How does an antibody grip a surface where small hydrophobic side chains are scattered among charged ones, most of them acidic? That is the problem at this site on a YlxR domain-containing protein from Negativicutes. Covering nonpolar surface is generally favorable, but stripping water from a nearby charge costs energy unless the binder supplies a polar partner.

Target sequence: MKGQKNIPERMCLGCRTVHPKKDMIRVVRSPENVYSVDMTGKSPGRGAYICRNEECFRRAEKEHGFERAFKSKMEVAIYETLRKEIFQDEVASKES

Starting antibody Fv: VH: QVQLQESGPGLVKPSETLSLTCTVSGFSVSGYNLHWVRQAPGKGLEWLGVINSSGKTKYNTPFTSRLTISVDTSKNQFSLKLSSVTAADTAVYYCARKAIGEDIHWGQGTLVTVSS VL: EIVLTQSPDFQSVTPKEKVTITCRASQSVLLLLHWYQQKPDQSPKLLIKHARLLESGIPSRFSGSGSGTDFTLTINSLEAEDAATYYCQQSDNYPWTFGQGTKLEIK

All structures and outcomes here come from computation, with nothing measured at the bench. Antibody residues carry H: or L: for the heavy or light chain, target residues have no prefix, and numbering runs sequentially along each chain.

In the starting model, the light chain lies against the helix bearing Thr81 and Lys84, while the heavy chain reaches Val37, Met39, Glu85 and Val91. Each candidate is built on, and compared with, the best design so far, called the working design. Only improvements are carried forward.

Candidate 1, H:I100L/L:R52L/L:Y94N, is expected to be a far weaker binder. Originally H:Ile100 rests against Val37 and Met39, L:Arg52 grazes Val34 and Glu75, and L:Tyr94 covers Glu90 and Val91. The mutant cannot be placed reliably on the target. Losing the aromatic ring may matter, but the mutations cannot be judged separately.

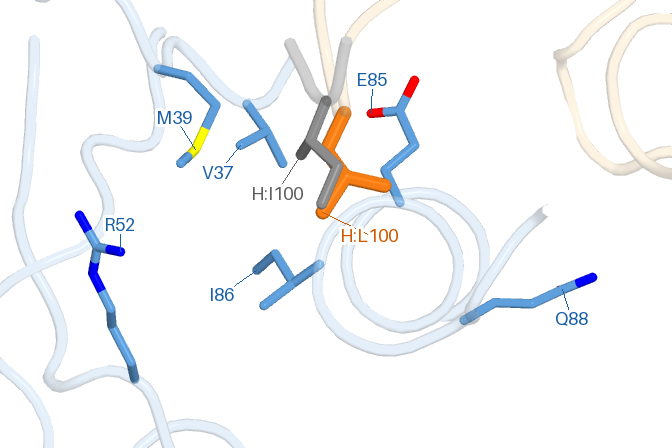
H:I100L near Val37, Met39 and Ile86, with the old side chain gray, the new one orange and target residues blue. Each close-up shows one of several predicted models, with close polar atoms joined by dashes; some don't hold up in repeat predictions, and the text doesn't count them.

Candidate 2 carries H:K98Y alone, and much weaker binding is expected. H:Lys98, in CDR-H3, forms a salt bridge with Glu85. Tyrosine gives no dependable model of the complex, plausibly because a bulky neutral ring cannot balance that carboxylate's charge.

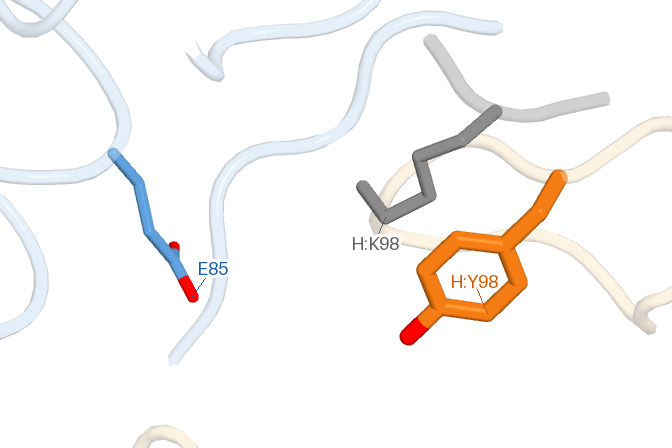
H:K98Y beside target Glu85.

With H:E102Y/L:L31H/L:L32H, candidate 3 is also expected to bind far more weakly. H:Glu102 touches Thr40, while the CDR-L1 leucines together cover Ile78, Thr81 and Lys84. Polar histidines may suit that helix face poorly, although without a trustworthy binding mode the cause stays open.

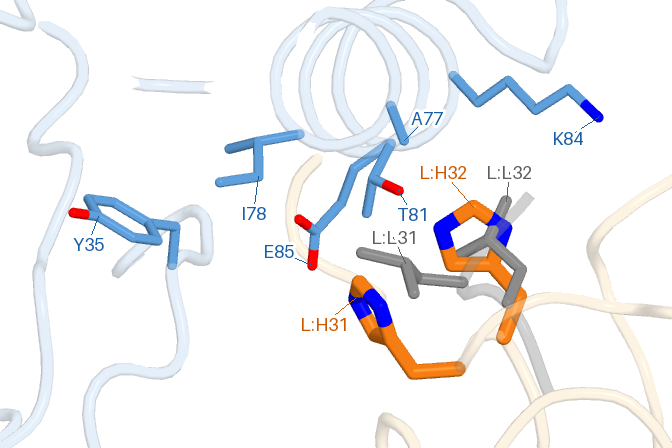
L:L31H and L:L32H with Ile78, Thr81, Lys84 and Glu85.

Candidate 4 combines H:N52D/H:G101L/L:R52L, and the expectation is a much weaker binder. Beforehand, H:Asn52 contacts Val91, H:Gly101 skims Val37, Asp38 and Met39, and L:Arg52 is peripheral. The new contacts are uncertain. Leucine could crowd a spot where glycine allows a close approach, and aspartate adds negative charge near an acidic stretch.

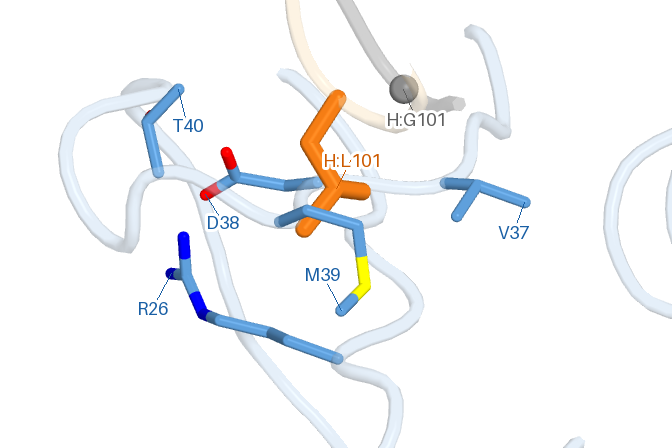
H:G101L laid onto the earlier design's pose, near Val37, Asp38 and Met39.

L:L32Y makes candidate 5 a far weaker predicted binder. L:Leu32 nestles against Thr81 and Lys84, and no convincing complex emerges with tyrosine in its place. A reasonable inference is that the ring is too large for this close fit against the helix.

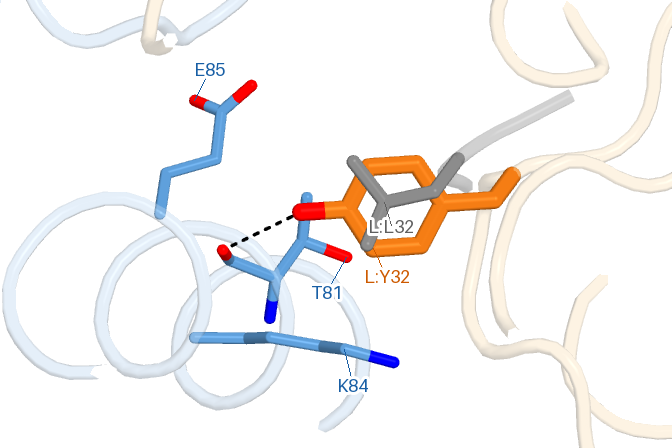
L:L32Y beside Thr81, Lys84 and Glu85.

Candidate 6, H:I100F/L:L30H/L:L31F, is expected to bind much less tightly. Rings replace the aliphatic contacts of H:Ile100 with Val37 and Met39, of L:Leu30 with Glu80, Thr81 and Lys84, and of L:Leu31 with Ile78 and Thr81. The resulting arrangement is too uncertain to show which ring is responsible.

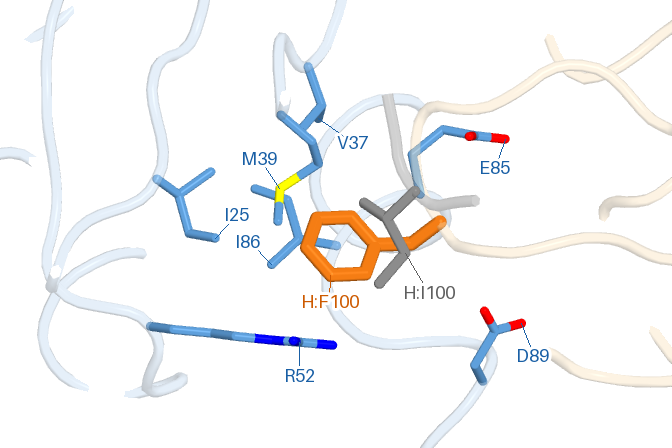
H:I100F among Ile25, Val37, Met39 and Ile86.

Candidate 7, H:N52I, is expected to be a stronger binder and becomes the working design. This CDR-H2 position trades its contact with Val91 for one with Asp89 as the antibody shifts. H:Asn33 and L:Tyr94 both gain hydrogen bonds to Asp89, and the tyrosine leaves Glu90. Since the isoleucine side chain cannot hydrogen bond, the benefit may lie in how its neighbors now meet the carboxylate.

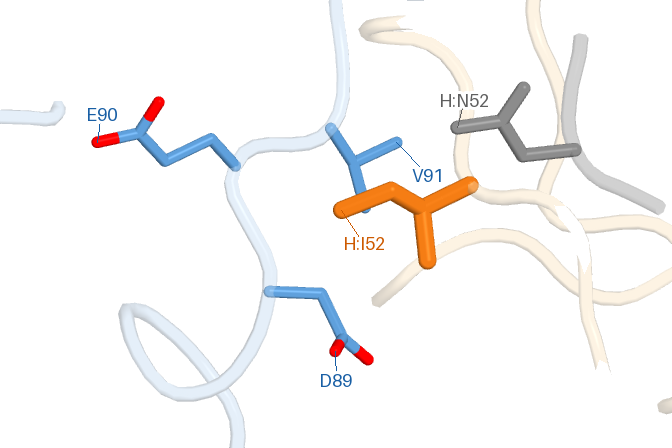
H:N52I with Asp89, Glu90 and Val91.

For candidate 8, H:I100Y, a far weaker binder is expected. In the shifted complex, H:Ile100 sits against Ile86 and Val91. Tyrosine reaches Ile25, Val37, Met39 and Val91 and hydrogen bonds to target Arg52, while the H:Gly101 backbone gains a bond to Glu85. Apart from the departure from Ile86, these contacts do little to explain the drop.

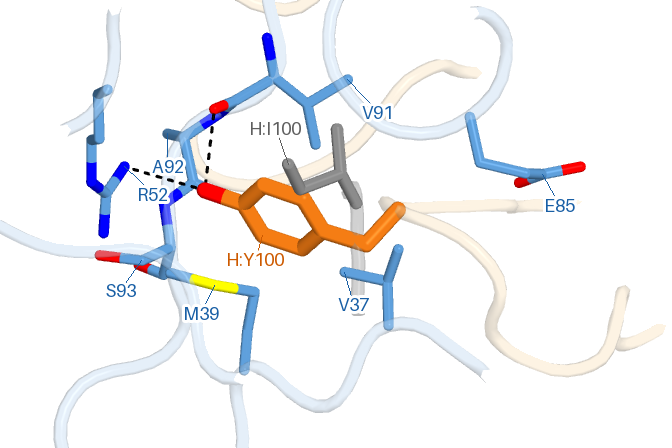
H:I100Y near Val37, Met39, Arg52 and Val91 of the target.

Candidate 9 introduces L:D92Y in CDR-L3 and is kept, with stronger binding expected. The aspartate's salt bridge to Lys84 disappears, but tyrosine still lies against that lysine and retains the backbone hydrogen bonds to Lys84 and Gln88. L:Asn93 now bonds to Lys84, and H:Ser54 meets Glu90. Exposed salt bridges are often worth little, and shedding negative charge may help against so acidic a site.

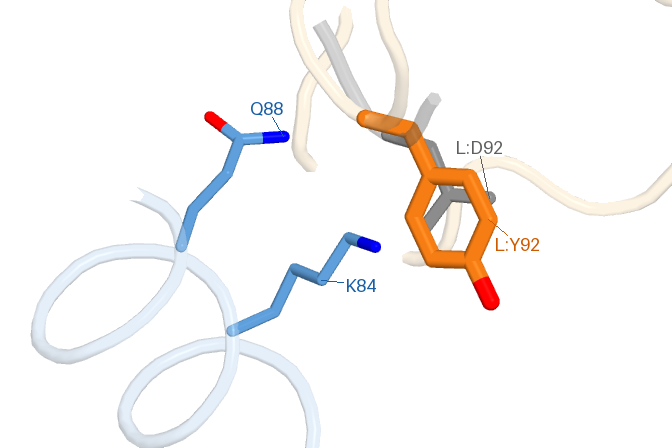
L:D92Y beside Lys84 and Gln88.

Candidate 10, the reversion H:I52N, is expected to be a weaker binder. Asparagine exchanges the Asp89 contact for a hydrogen bond to the Val91 backbone, and the antibody moves. Gains include the H:Lys98 salt bridge to Glu85, but H:Gly101 loses its main-chain bond to Met39, H:Ser54 leaves Glu90, and L:His50 stops pressing against Glu85. Those losses may outweigh the gains.

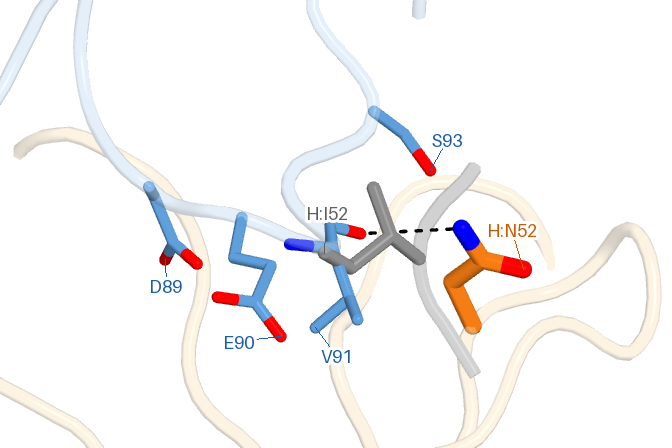
H:I52N with Asp89, Glu90 and Val91.

Candidate 11, H:I52N/H:I104V/L:L31Y, is expected to bind more strongly, so all three mutations enter the working design. Where L:Leu31 had come to just brush Thr81, tyrosine lies along Glu75, Ala77 and Thr81, hydrogen bonding to Glu75 and, through its backbone, to Thr81. H:Asn52 leaves Asp89 to contact Val91 and bond to its backbone. Position H:104 has no lasting target contact before or after.

The complex also shifts, letting H:Lys56 bond to the Glu90 backbone and H:Lys58 form a salt bridge with its side chain, while L:Ser91 loses a bond to Gln88. Because the reversion alone was unfavorable, L:Tyr31 is the likeliest source of the gain, though an indirect effect of H:Val104 is not excluded.

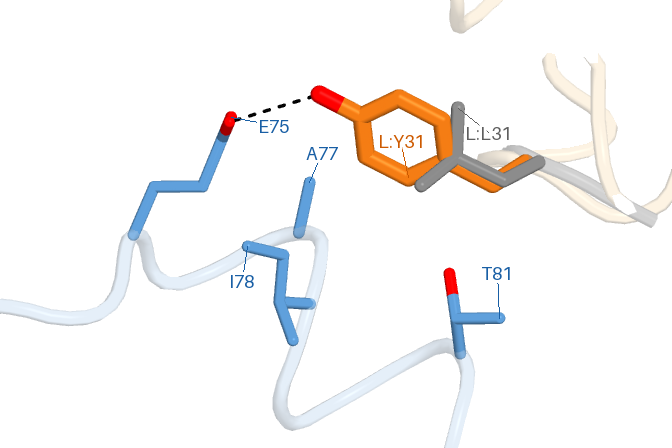
L:L31Y with Glu75, Ala77, Ile78 and Thr81.

Much weaker binding is expected of candidate 12, H:K58M/L:Y92F/L:N93R. Methionine gives up the Glu90 salt bridge and touches Lys94 instead, and the H:Asn52 and H:Lys56 bonds to the target backbone vanish. Arginine loses the hydrogen bond that L:Asn93 made to Lys84. Phenylalanine preserves the contacts of L:Tyr92, which casts suspicion on the other two mutations without isolating either.

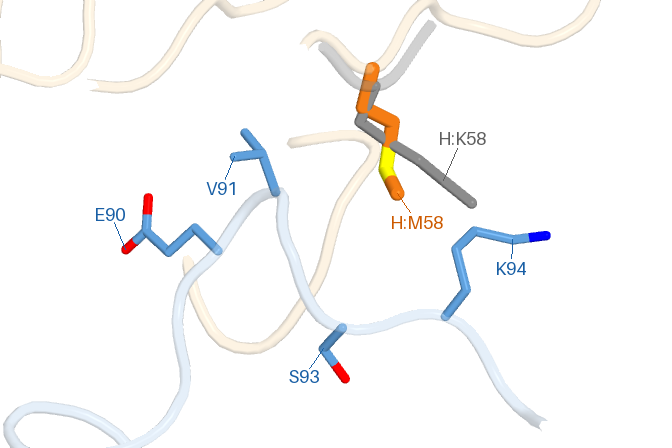
H:K58M near Glu90, Val91 and Lys94.

Candidate 13, L:Y31K, is expected to be a far weaker binder. Although lysine could in principle pair with Glu75, it only grazes Thr81, giving up the tyrosine's packing and hydrogen bonds. The antibody shifts, and CDR-H2 loses polar contacts with Glu90 and Val91, suggesting that the tyrosine helps position the whole Fv.

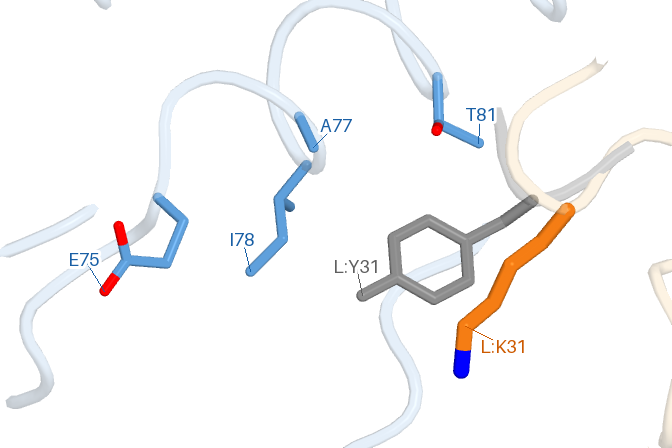
L:Y31K beside Glu75, Ala77 and Thr81.

In candidate 14, H:K58H yields a weaker predicted binder. Histidine, shorter and mostly neutral, makes no persistent contact where lysine paired with Glu90. H:Asn52 and H:Lys56 lose their bonds to the target backbone, and L:Tyr94 slips off Glu90, so the salt bridge may steady this whole segment.

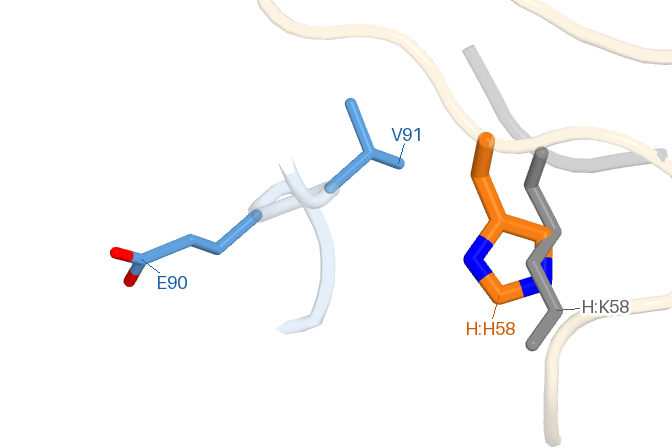
H:K58H with Glu90 and Val91.

Candidate 15 carries L:L32I/L:Y92W/L:Y94W and is expected to bind far more weakly. L:Ile32 and L:Trp92 keep their predecessors' contacts. L:Trp94 bonds to the Glu90 backbone but loses the tyrosine's Asp89 hydrogen bond and its packing against Glu90 and Val91. The CDR-H2 polar contacts there break too. The visible damage centers on L:94, though the blame could be shared.

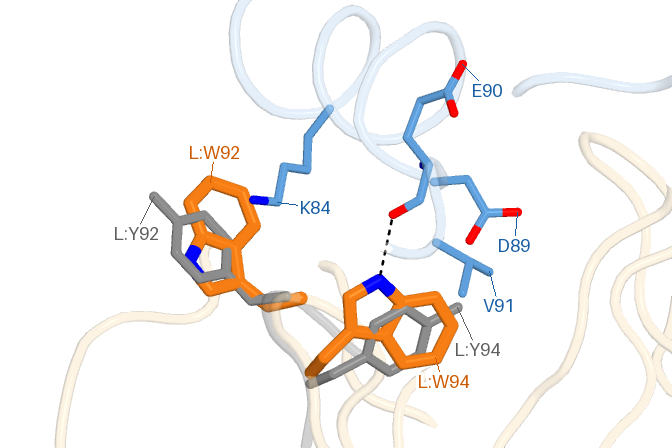
L:Y92W and L:Y94W with Lys84, Asp89, Glu90 and Val91.

With L:Y31H, candidate 16 is expected to be a much weaker binder. Histidine scarcely reaches Thr81 and drops the contacts with Glu75 and Ala77, while both H:Lys56 and H:Lys58 lose their bonds to Glu90. An aromatic ring alone seems insufficient, so tyrosine's length and hydroxyl probably matter.

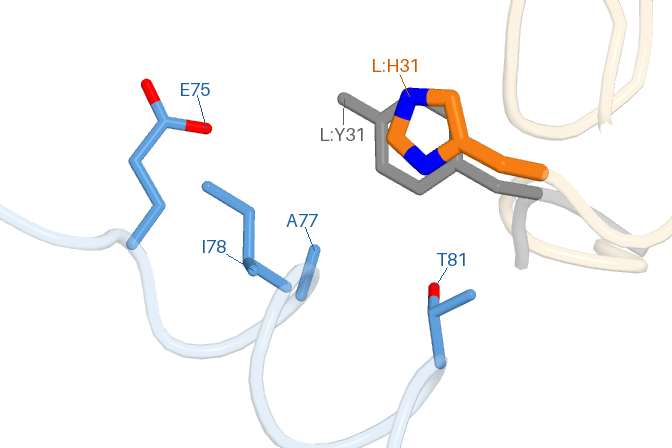
L:Y31H near Glu75, Ala77 and Thr81.

Candidate 17, H:N52F, leaves expected binding about the same and is not adopted. Phenylalanine swaps the asparagine's hold on Val91 for packing against Asp89 and Glu90. H:Ser53 gains a bond to the Ala92 backbone and H:Ser54 meets Glu90, but the two lysines lose their polar links to that glutamate. The trades appear to cancel.

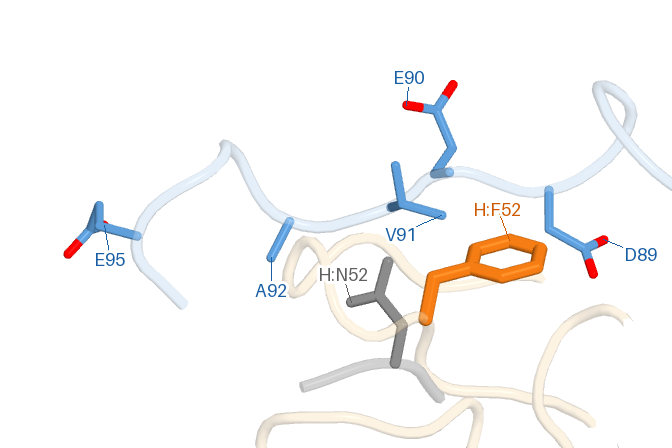
H:N52F with Asp89, Glu90, Val91 and Ala92.

The best design overall is candidate 11, which is expected to be a far stronger binder than the start and has a confidently modelled interface. Its net mutations are H:I104V/L:L31Y/L:D92Y, since H:52 has returned to asparagine.

Final sequence: VH: QVQLQESGPGLVKPSETLSLTCTVSGFSVSGYNLHWVRQAPGKGLEWLGVINSSGKTKYNTPFTSRLTISVDTSKNQFSLKLSSVTAADTAVYYCARKAIGEDVHWGQGTLVTVSS VL: EIVLTQSPDFQSVTPKEKVTITCRASQSVLYLLHWYQQKPDQSPKLLIKHARLLESGIPSRFSGSGSGTDFTLTINSLEAEDAATYYCQQSYNYPWTFGQGTKLEIK

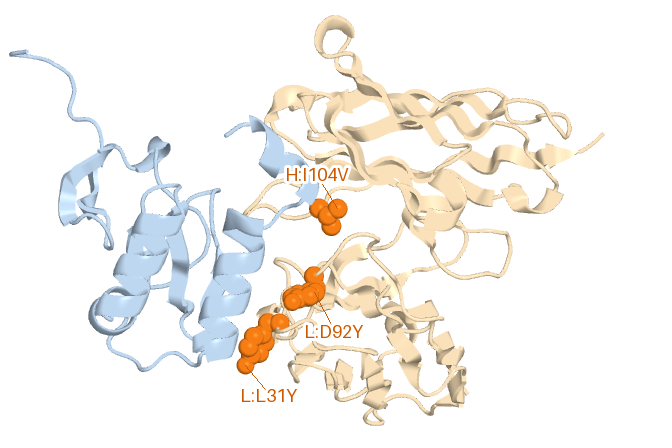
The final complex, with the target pale blue, the binder pale orange and the H:I104V/L:L31Y/L:D92Y side chains as orange spheres.

Along the stretch from Glu75 to Lys84, the predictions favor tyrosine at L:31 to combine packing with hydrogen bonding, flanked by the original leucines at L:30 and L:32. Lys84 is better served by tyrosine at L:92, with asparagine beside it, than by the original aspartate. In CDR-H3 they favor lysine at H:98 near Glu85 and a compact, branched isoleucine at H:100 against Val37 and Ile86, with H:Gly101 bonding to the Met39 backbone.

Around Asp89, Glu90 and Val91, the models favor hydrogen bond donors and positive charge, supplied by H:Asn33, L:Tyr94, H:Lys56 and H:Lys58. Position H:52 is more permissive, and its preference depends on the surrounding sequence. The changes to avoid are tyrosine at L:32, H:98 or H:100, lysine or histidine at L:31, and removing the charge at H:58.